Designing a nanobody against a Uma2 family endonuclease

A protein surface made mostly of loops poses a mixed chemical problem. Nonpolar side chains, exposed backbone groups and charges lie close together, and a binder that displaces water from them has to offer suitable partners in return. The target here, a Uma2 family endonuclease from Cytophagales, presents such a surface to a nanobody. All structures and binding effects described are computed predictions, not experimental measurements.

The target sequence, possibly one domain of the protein: METLVAPLLSDYEADRRKPMPSKNHAFIQMRISGTLFSCYASQFTILPEIRIEITGSDYTPDICIYPLIPFDSRHDEIRMTELPLTAIEILSPTQSVEELVAKFEVYFGAGVRSGWLVQPALQTIFLLTPDQKISVFHDELLVDPTTGIELNLSEVFQ

The starting nanobody: EVQLVESGGGVVQPGGSLRLSCAASGSSYETIQMAWYRQAPGKQRELVALINLWDDITSADSVKGRFTISRVNAKDTVYLQMNSLRPEDTALYYCYMIAFLSGTSENYWGQGTLVTVSS

Predicted structure:
């Protein structure tokens, strides 16, 4: 007997458990990260593309929001064992909403407190919480009560 | 609801020391991070030192080596030990906390305690 061989994937994509970003994914990732940094850098640490460990497995959310963590050039971490307060996932053209919802369930089971599912085609952000409540933000101010963070969607999808 | 009570401010000569204290009180909250901010006359409020829920410490460059933030085991009280004080440290010092309550976070500020460094 032999294990079925998965379709060829780059080692990079398999290791990250997600596809390479598209143009619009990259636009939105930068705009969310930049806006959050501009507004909240004194209160929260915003880490795009950081690897986090959950129950022996690695995940790489598009953006993580942490309590404020000092930068220390002498001591780096290639994998975070601390969980973010919020994980942000931007839907890529080759992913399904179901795939991202499954990731958020893993994150919430581990202790992540909120999730933002960003749907670029609809210019919409879904705020998910561990109690399975969903808040939907389109063309308005996003408010995440878990952190008190506000995000103006016009700065993200413009 | 959570309340923050600061103490320990006063007048001190350059080179002196002060220890600020901030006690948090309330029911059924989890502290995410606590900090000291300061505001000198005519200036913006600025972060002095912060301690997060994992005891990671962030300090402003202007106070590194002179000020030390610490916390007792209960996570309800934070201290700021201020050594080698300088006239430019004169400011109103505020305690700050982000706490998690019943599925949401709340930001809390103390009333401030005045530190005056003068000869």
């Amino acid at each position: 007997m032999e294990t079925l061989v998965a379709p060829l994937l780059s080692d990079y994509e398999a290791d990250r458990r997600k596809p390479m970003p598209s143009k619009n994914h990259a636009f939105i990732q930068m705009r969310i990260s930049g806006t959050l940094f501009s507004c909240y850098a004194s209160q929260f640490t915003i880490l795009p593309e950081i690897r986090i460990e959950i129950t022996g497995s690695d995940y790489t959310p598009d953006i993580c929001i942490y309590p404020l963590i000092p930068f220390d050039s002498r001591h780096d971490e290639i994998r975070m064992t601390e969980l973010p307060l919020t994980a942000i996932e931007i839907l890529s053209p080759t992913q399904s909403v179901e795939e991202l919802v499954a990731k958020f369930e893993v994150y919430f089971g581990a202790g992540v407190r909120s999730g933002w599912l960003v749907q670029p085609a609809l210019q919409t952000i879904f705020l998910l919480t561990p109690d399975q409540k969903i808040s939907v933000f389109h063309d308005e101010l996003l408010v995440d009560p878990t952190t008190g963070i506000e995000l103006n969607l016009s700065e993200v999808f413009q | 609801e959570v309340q923050l009570v600061e103490s320990g401010g006063g007048v001190v000569q350059p080179g002196g020391s002060l220890r600020l204290s901030c006690a948090a009180s309330g029911s059924s909250y989890e502290t995410i991070q606590m900090a000291w901010y300061r505001q000198a006359p005519g200036k913006q409020r600025e972060l002095v030192a912060l301690i997060n829920l994992w005891d990671d410490i962030t300090s402003a460059d202007s106070v590194k080596g002179r000020f030390t933030i610490s916390r007792v085991n209960a996570k309800d009280t934070v201290y700021l030990q201020m050594n080698s004080l300088r006239p430019e440290d004169t400011a109103l010092y505020y305690c700050y906390m982000i706490a998690f309550l019943s599925g949401t976070s709340e930001n809390y500020w103390g009333q401030g305690t005045l530190v005056t460094v003068s000869s």

Residues are numbered sequentially along each chain, not by an antibody scheme, and belong to the nanobody unless marked as the target's. CDR1, CDR2 and CDR3 are its binding loops. Each variant is made from and compared with the working design, the best one so far.

Problem: L50 in CDR2 rests against target L68, and Y96 in CDR3 hydrogen-bonds to target Q43. What does L50V+Y96H do?

Solution: Predicted binding is weaker, and the variant has no reliable bound structure. Both side chains shrink and may no longer reach their partners, but their effects cannot be separated.

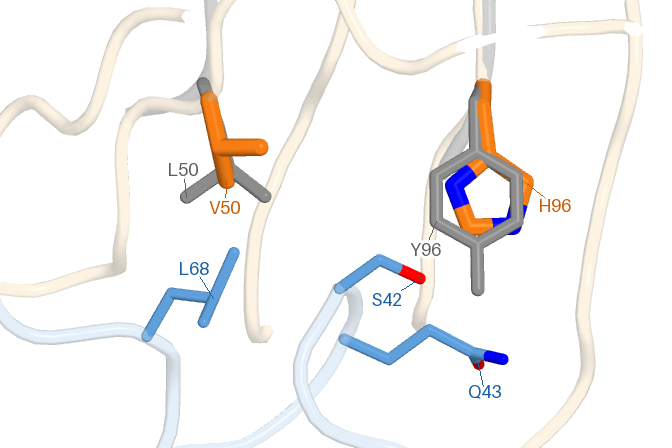
L50V+Y96H near target S42, Q43 and L68, with old side chains in gray, new ones in orange and target residues in blue. Only one of the repeated predictions is pictured each time, with dashes for its possible hydrogen bonds; the text goes by what most predictions agree on, which may be fewer bonds.

Problem: E30 in CDR1 forms a salt bridge with target R113. Does shortening it with E30D matter?

Solution: Predicted binding is essentially unchanged, and the working design keeps E30. D30 makes no consistent contact with the target, which suggests that the salt bridge contributes little.

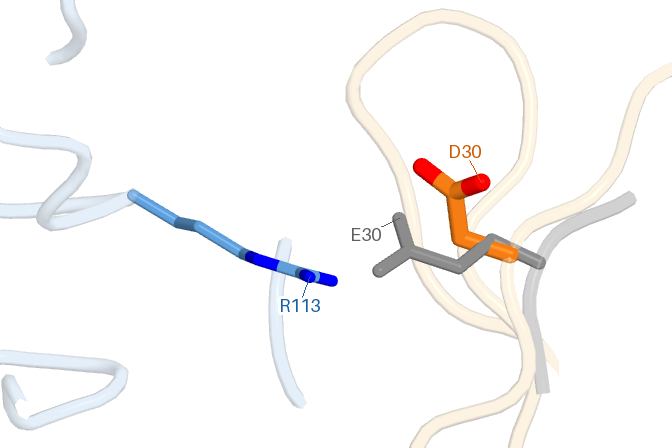
E30D beside target R113.

Problem: Y96 bonds to target Q43, while S105 in CDR3 lies against target T147 and hydrogen-bonds along the target backbone from P145 to G148. How does Y96I+S105D fare?

Solution: It ranks far lower, and its placement is uncertain. Isoleucine cannot replace the tyrosine's hydrogen bond, and aspartate cannot donate one to a backbone carbonyl as serine can. Either could be responsible.

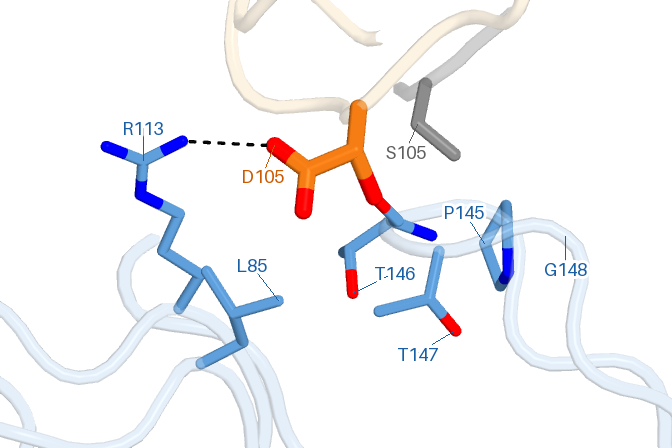
S105D among target L85, R113, P145, T146, T147 and G148.

Problem: I32 in CDR1 touches target P67, and I98 in CDR3 sits against target F44. What follows from I32V+I98E?

Solution: Predicted binding is reduced, with no dependable structure to inspect. Burying a charge against phenylalanine is a plausible cost, though the smaller valine may also contribute.

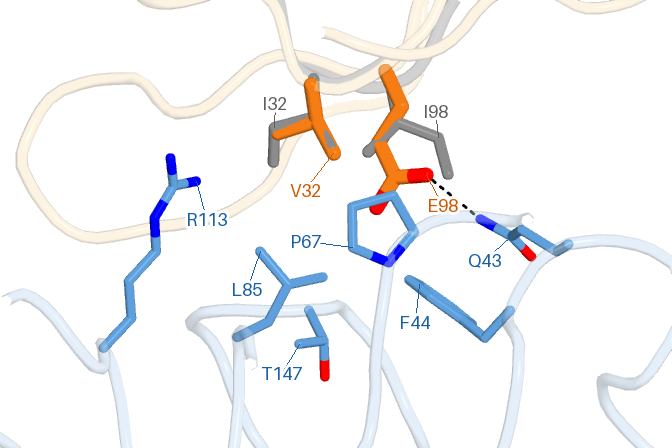
I32V+I98E with target Q43, F44, P67, L85, R113 and T147.

Problem: E30 pairs with target R113, and I57 in CDR2 only grazes target P70. What happens with E30Y+I57L?

Solution: Predicted binding is much weaker, and no clear binding arrangement emerges. E30D gives up the salt bridge without penalty, so the tyrosine's bulk or an effect of L57 on loop shape seems a likelier cause.

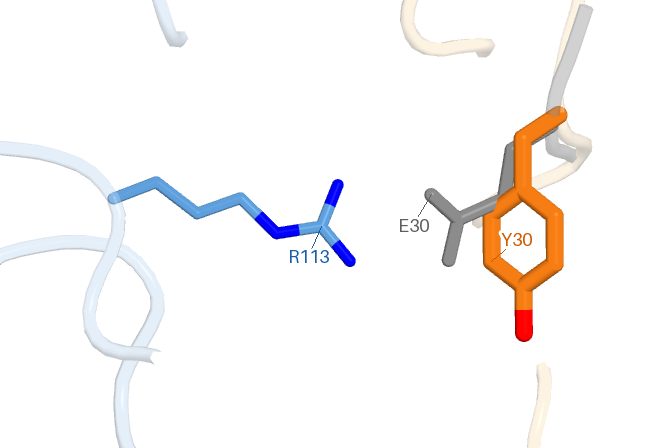
E30Y near target R113, with the variant laid onto the earlier design's pose.

Problem: W54 in CDR2 nestles against target Y66, P67, I69 and E82. What is the effect of W54Q?

Solution: The variant ranks far lower and cannot be placed with confidence. This single mutation suggests that the patch needs a broad, flat ring, which the flexible, polar glutamine lacks.

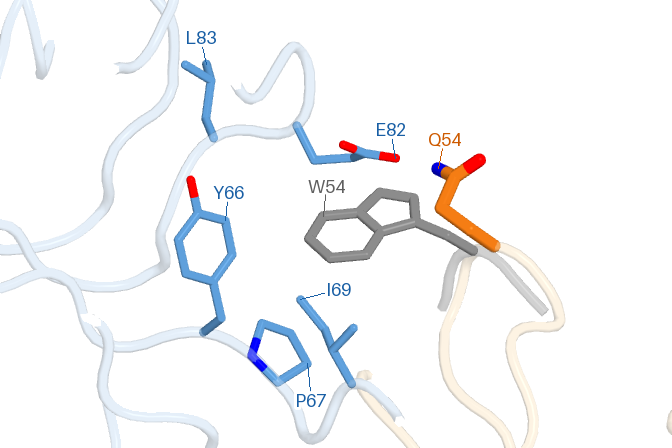
W54Q overlaid on the earlier pose, with target Y66, P67, I69, E82 and L83.

Problem: I98 leans on the ring of target F44. How does I98M compare?

Solution: Predicted binding is much stronger, and I98M enters the working design. M98 still meets target F44, while Y96 loses its hydrogen bond to target Q43. The contacts alone do not explain the gain, but unbranched, flexible methionine may fit the aromatic ring more closely.

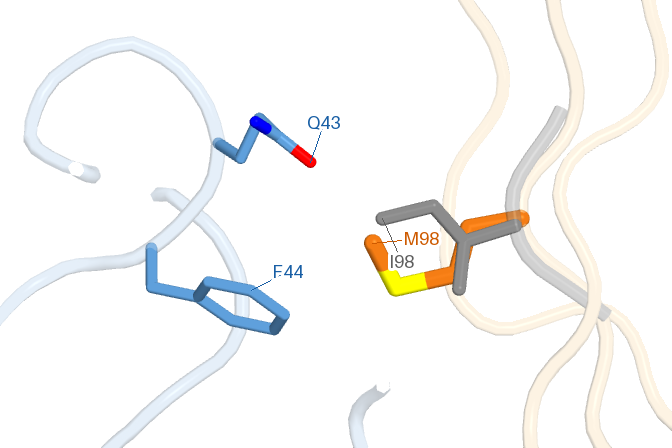
I98M beside target Q43 and F44.

Problem: T58 in CDR2 touches target L68, and F100 in CDR3 lies against target R113 and T146. What does T58I+F100Y bring?

Solution: Predicted binding is improved, and both mutations are carried forward. I58 spans target L68, I69 and P70, Y100 keeps the phenylalanine's partners, and S105 loses a bond to the backbone of target T147. Wider nonpolar coverage by I58 is a reasonable explanation, although neither mutation is tested alone.

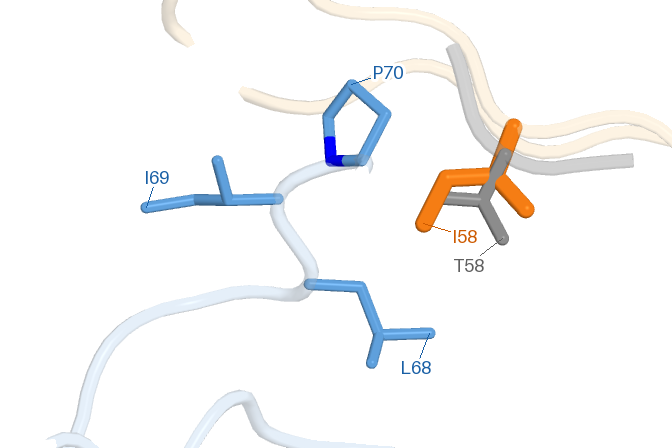
T58I with target L68, I69 and P70.

Problem: Q33 in CDR1 hydrogen-bonds to the backbone of target Q43 and L68 and rests on target P67. What does Q33Y change?

Solution: Predicted binding is greatly reduced. Y33 merely brushes target Q43, both hydrogen bonds disappear, and the bonds from S105 rearrange. Glutamine's amide can both donate and accept, and probably bridges the two backbone segments in a way the bulky ring cannot.

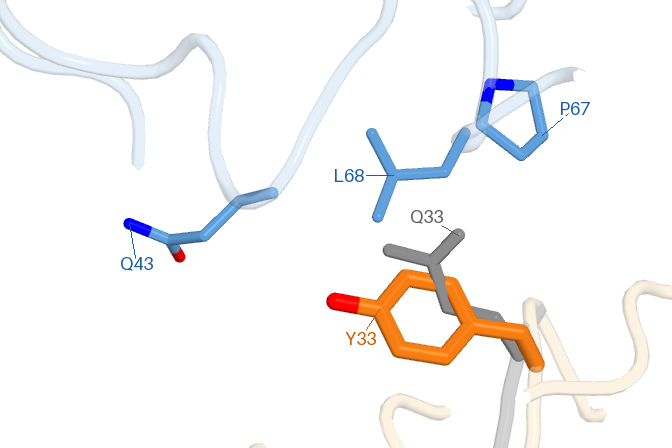
Q33Y with target Q43, P67 and L68.

Problem: In CDR2, D56 sits against target P70, which I57 only just reaches. Where does D56T+I57F rank?

Solution: It ranks lower. T56 still meets target P70 and F57 remains marginal, so the contacts leave the decline unexplained.

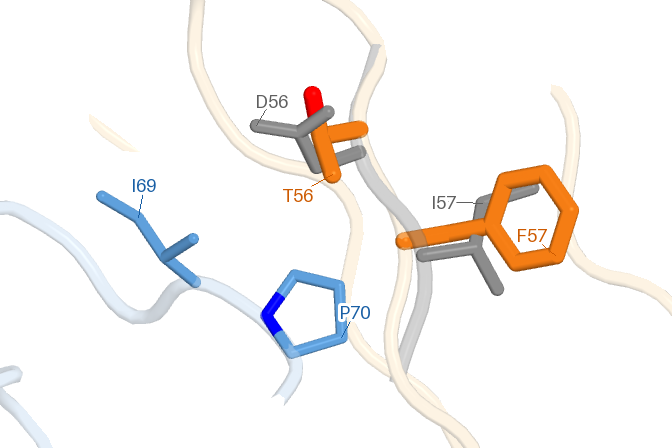
D56T+I57F near target I69 and P70.

Problem: L50 covers target L68, and its CDR2 neighbor L53 covers target P67. What comes of L50P+L53V?

Solution: Predicted binding is weaker. P50 still touches target L68, but V53 has no stable partner, I32 loses target P67, and the bonds from S105 shift. Valine's shorter reach or a backbone distortion from proline could loosen the fit.

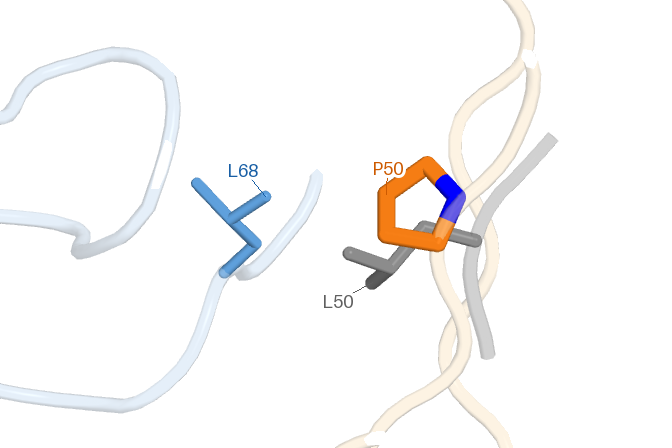
L50P beside target L68.

Problem: W54 contacts target Y66, P67, I69 and E82. How does W54Y fare?

Solution: Predicted binding is about the same, and W54 stays. Y54 retains target P67 and E82 and hydrogen-bonds to the backbone of target L83. Elsewhere, N52 gains contact with target P67 and T104 loses target P145. Set beside W54Q, this suggests that an aromatic ring is the main requirement, with the new bond perhaps offsetting the smaller surface.

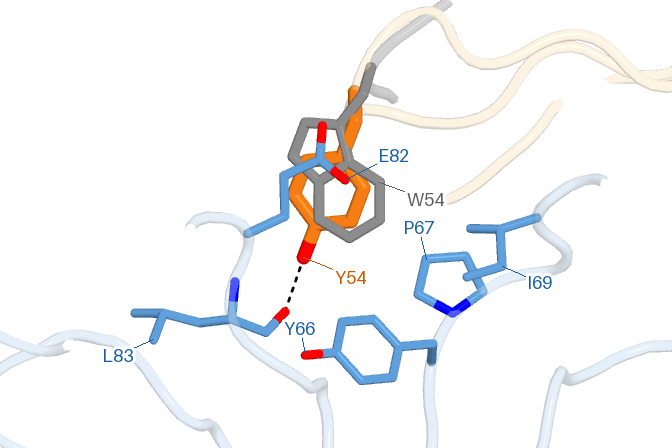
W54Y among target Y66, P67, I69, E82 and L83.

Problem: L50 rests on target L68, while G103 in CDR3 skims target P145 and T146. What does L50M+G103V do?

Solution: The variant ranks lower. Both positions keep the same contacts, and S105 regains its bond to the backbone of target T147, so no lost contact accounts for the result. Methionine may fit less well here, or valine may restrict the loop without adding useful contact.

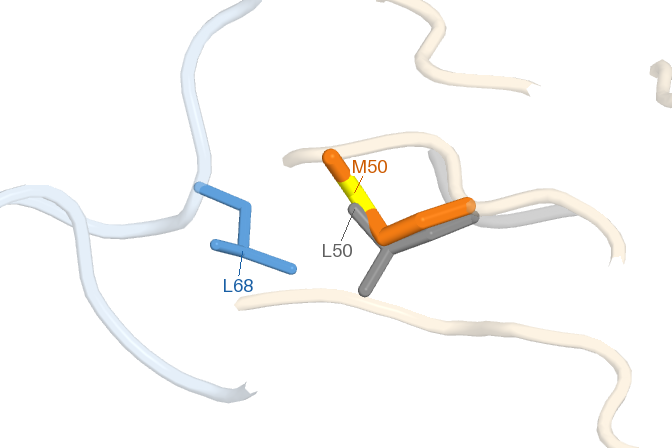
L50M beside target L68.

Problem: E30 pairs with target R113, and L50 lies against target L68. What is the result of E30D+L50D?

Solution: Predicted binding is far weaker, with no trustworthy bound structure. Because E30D alone is neutral in the starting design, L50D is the likely cause, probably by setting a charge against a nonpolar leucine.

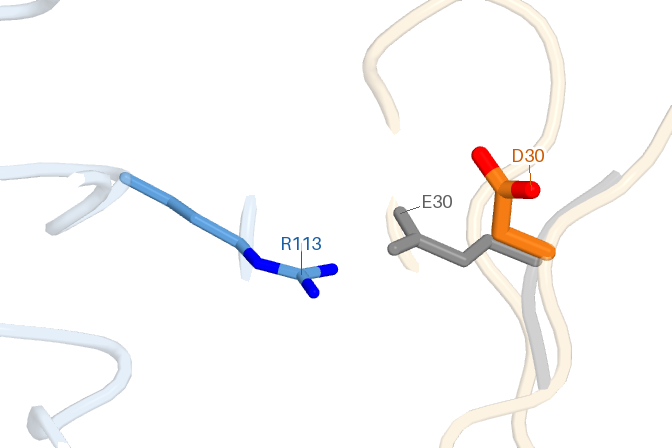
E30D near target R113, superimposed on the earlier design's pose.

Problem: D56 touches target P70, and G103 makes only glancing contact with target P145 and T146. How does D56Y+G103R compare?

Solution: Predicted binding is stronger, and both mutations join the working design. Y56 lies against target I69, P70 and E82 and hydrogen-bonds to target E77 and E82. R103 reaches target D131 and forms a salt bridge. Both longer side chains appear to suit the target's acidic groups, but the credit cannot be divided.

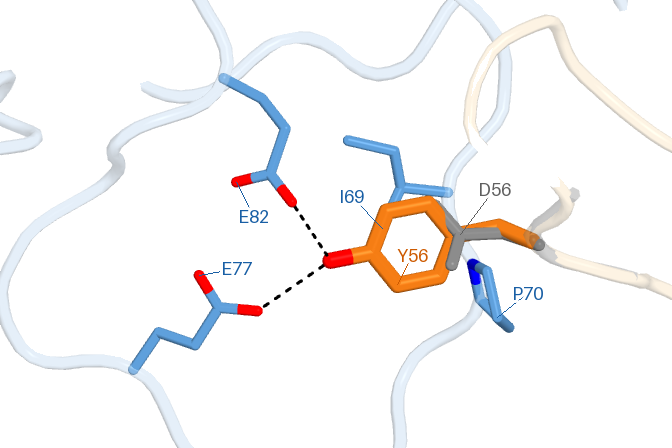
D56Y with target I69, P70, E77 and E82.

Problem: Q33 bridges the backbone of target Q43 and L68, and Y56 engages target I69, P70, E77 and E82. What follows from Q33N+Y56T?

Solution: The variant ranks far lower, and its position on the target is unresolved. Asparagine keeps the amide but may be too short to bridge, while threonine lacks the tyrosine's ring and reach.

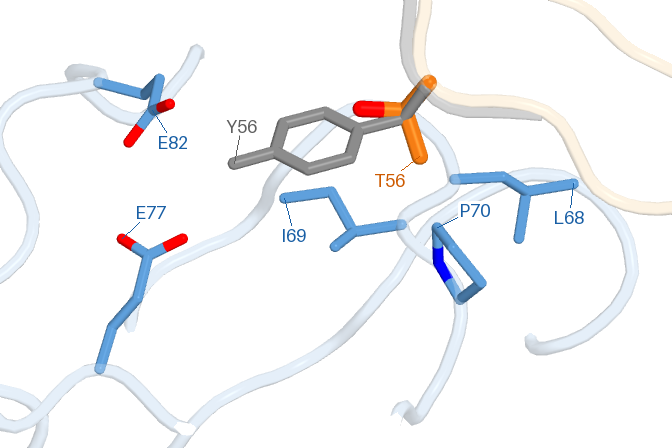
Y56T laid onto the earlier pose, with target L68, I69, P70, E77 and E82.

Problem: In CDR3, Y100 now rests on target R113, and T104 on target P145. What happens with Y100D+T104S?

Solution: Predicted binding is sharply reduced. D100 touches target R113 and forms a salt bridge with it, but E30 loses its own, and S104 only grazes target P145 and T146. Exchanging one salt bridge for another probably does little to repay the loss of a ring and a methyl group.

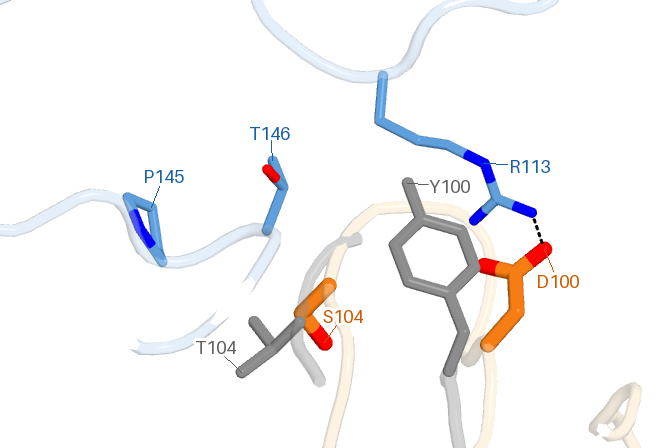
Y100D+T104S with target R113, P145 and T146.

Problem: L53 sits against target P67, and Y100 against target R113. Where does L53A+Y100Q rank?

Solution: It ranks much lower, without a reliable bound arrangement. Both mutations remove packing surface, a likely cost that agrees with the earlier variants carrying V53 or D100, though none isolates either position.

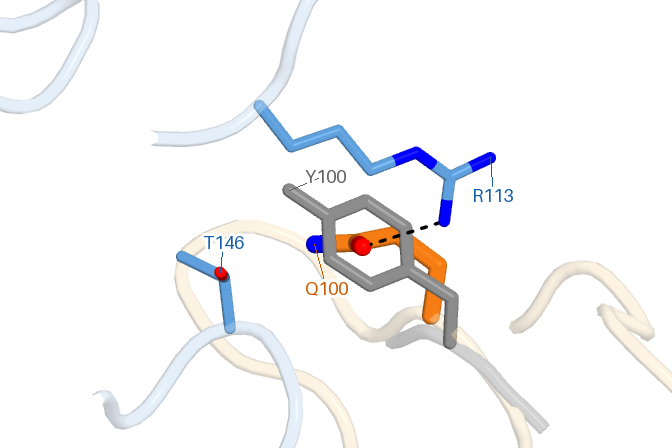
Y100Q near target R113 and T146.

The best design overall carries D56Y+T58I+I98M+F100Y+G103R. Its predicted binding is much stronger than that of the starting nanobody, and its interface is modelled with confidence.

Its sequence: EVQLVESGGGVVQPGGSLRLSCAASGSSYETIQMAWYRQAPGKQRELVALINLWDYIISADSVKGRFTISRVNAKDTVYLQMNSLRPEDTALYYCYMMAYLSRTSENYWGQGTLVTVSS

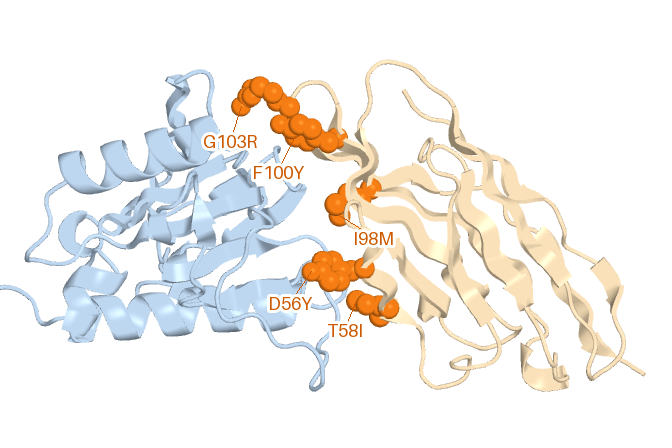
The whole final complex, with the target in pale blue, the nanobody in pale orange and the side chains that differ from the start as orange spheres.

The predictions favor a binder that covers the target stretch from Y66 to P70 with nonpolar side chains: I32, L50, L53, I58 and an aromatic ring at 54, either tryptophan or tyrosine. Within that cover, Q33 and N52 supply hydrogen bonds to the target backbone, and glutamine appears to have the length and shape needed at 33. Against target F44, methionine at 98 gives the clearest single gain.

Around this core, the favored design has tyrosine at 56 for target E77 and E82, arginine at 103 for target D131, and a ring at 100 against target R113. T104 and the small hydrogen-bonding S105 follow the target loop from P145 to T147. These preferences come from paired mutations and are less certain individually, while the E30 salt bridge appears dispensable.

The predictions argue against placing acidic side chains on target L68 or F44, removing the rings at 54, 56 and 100, trimming the leucines at 50 and 53, or replacing the side chains at 33 and 105 that bond to the target backbone.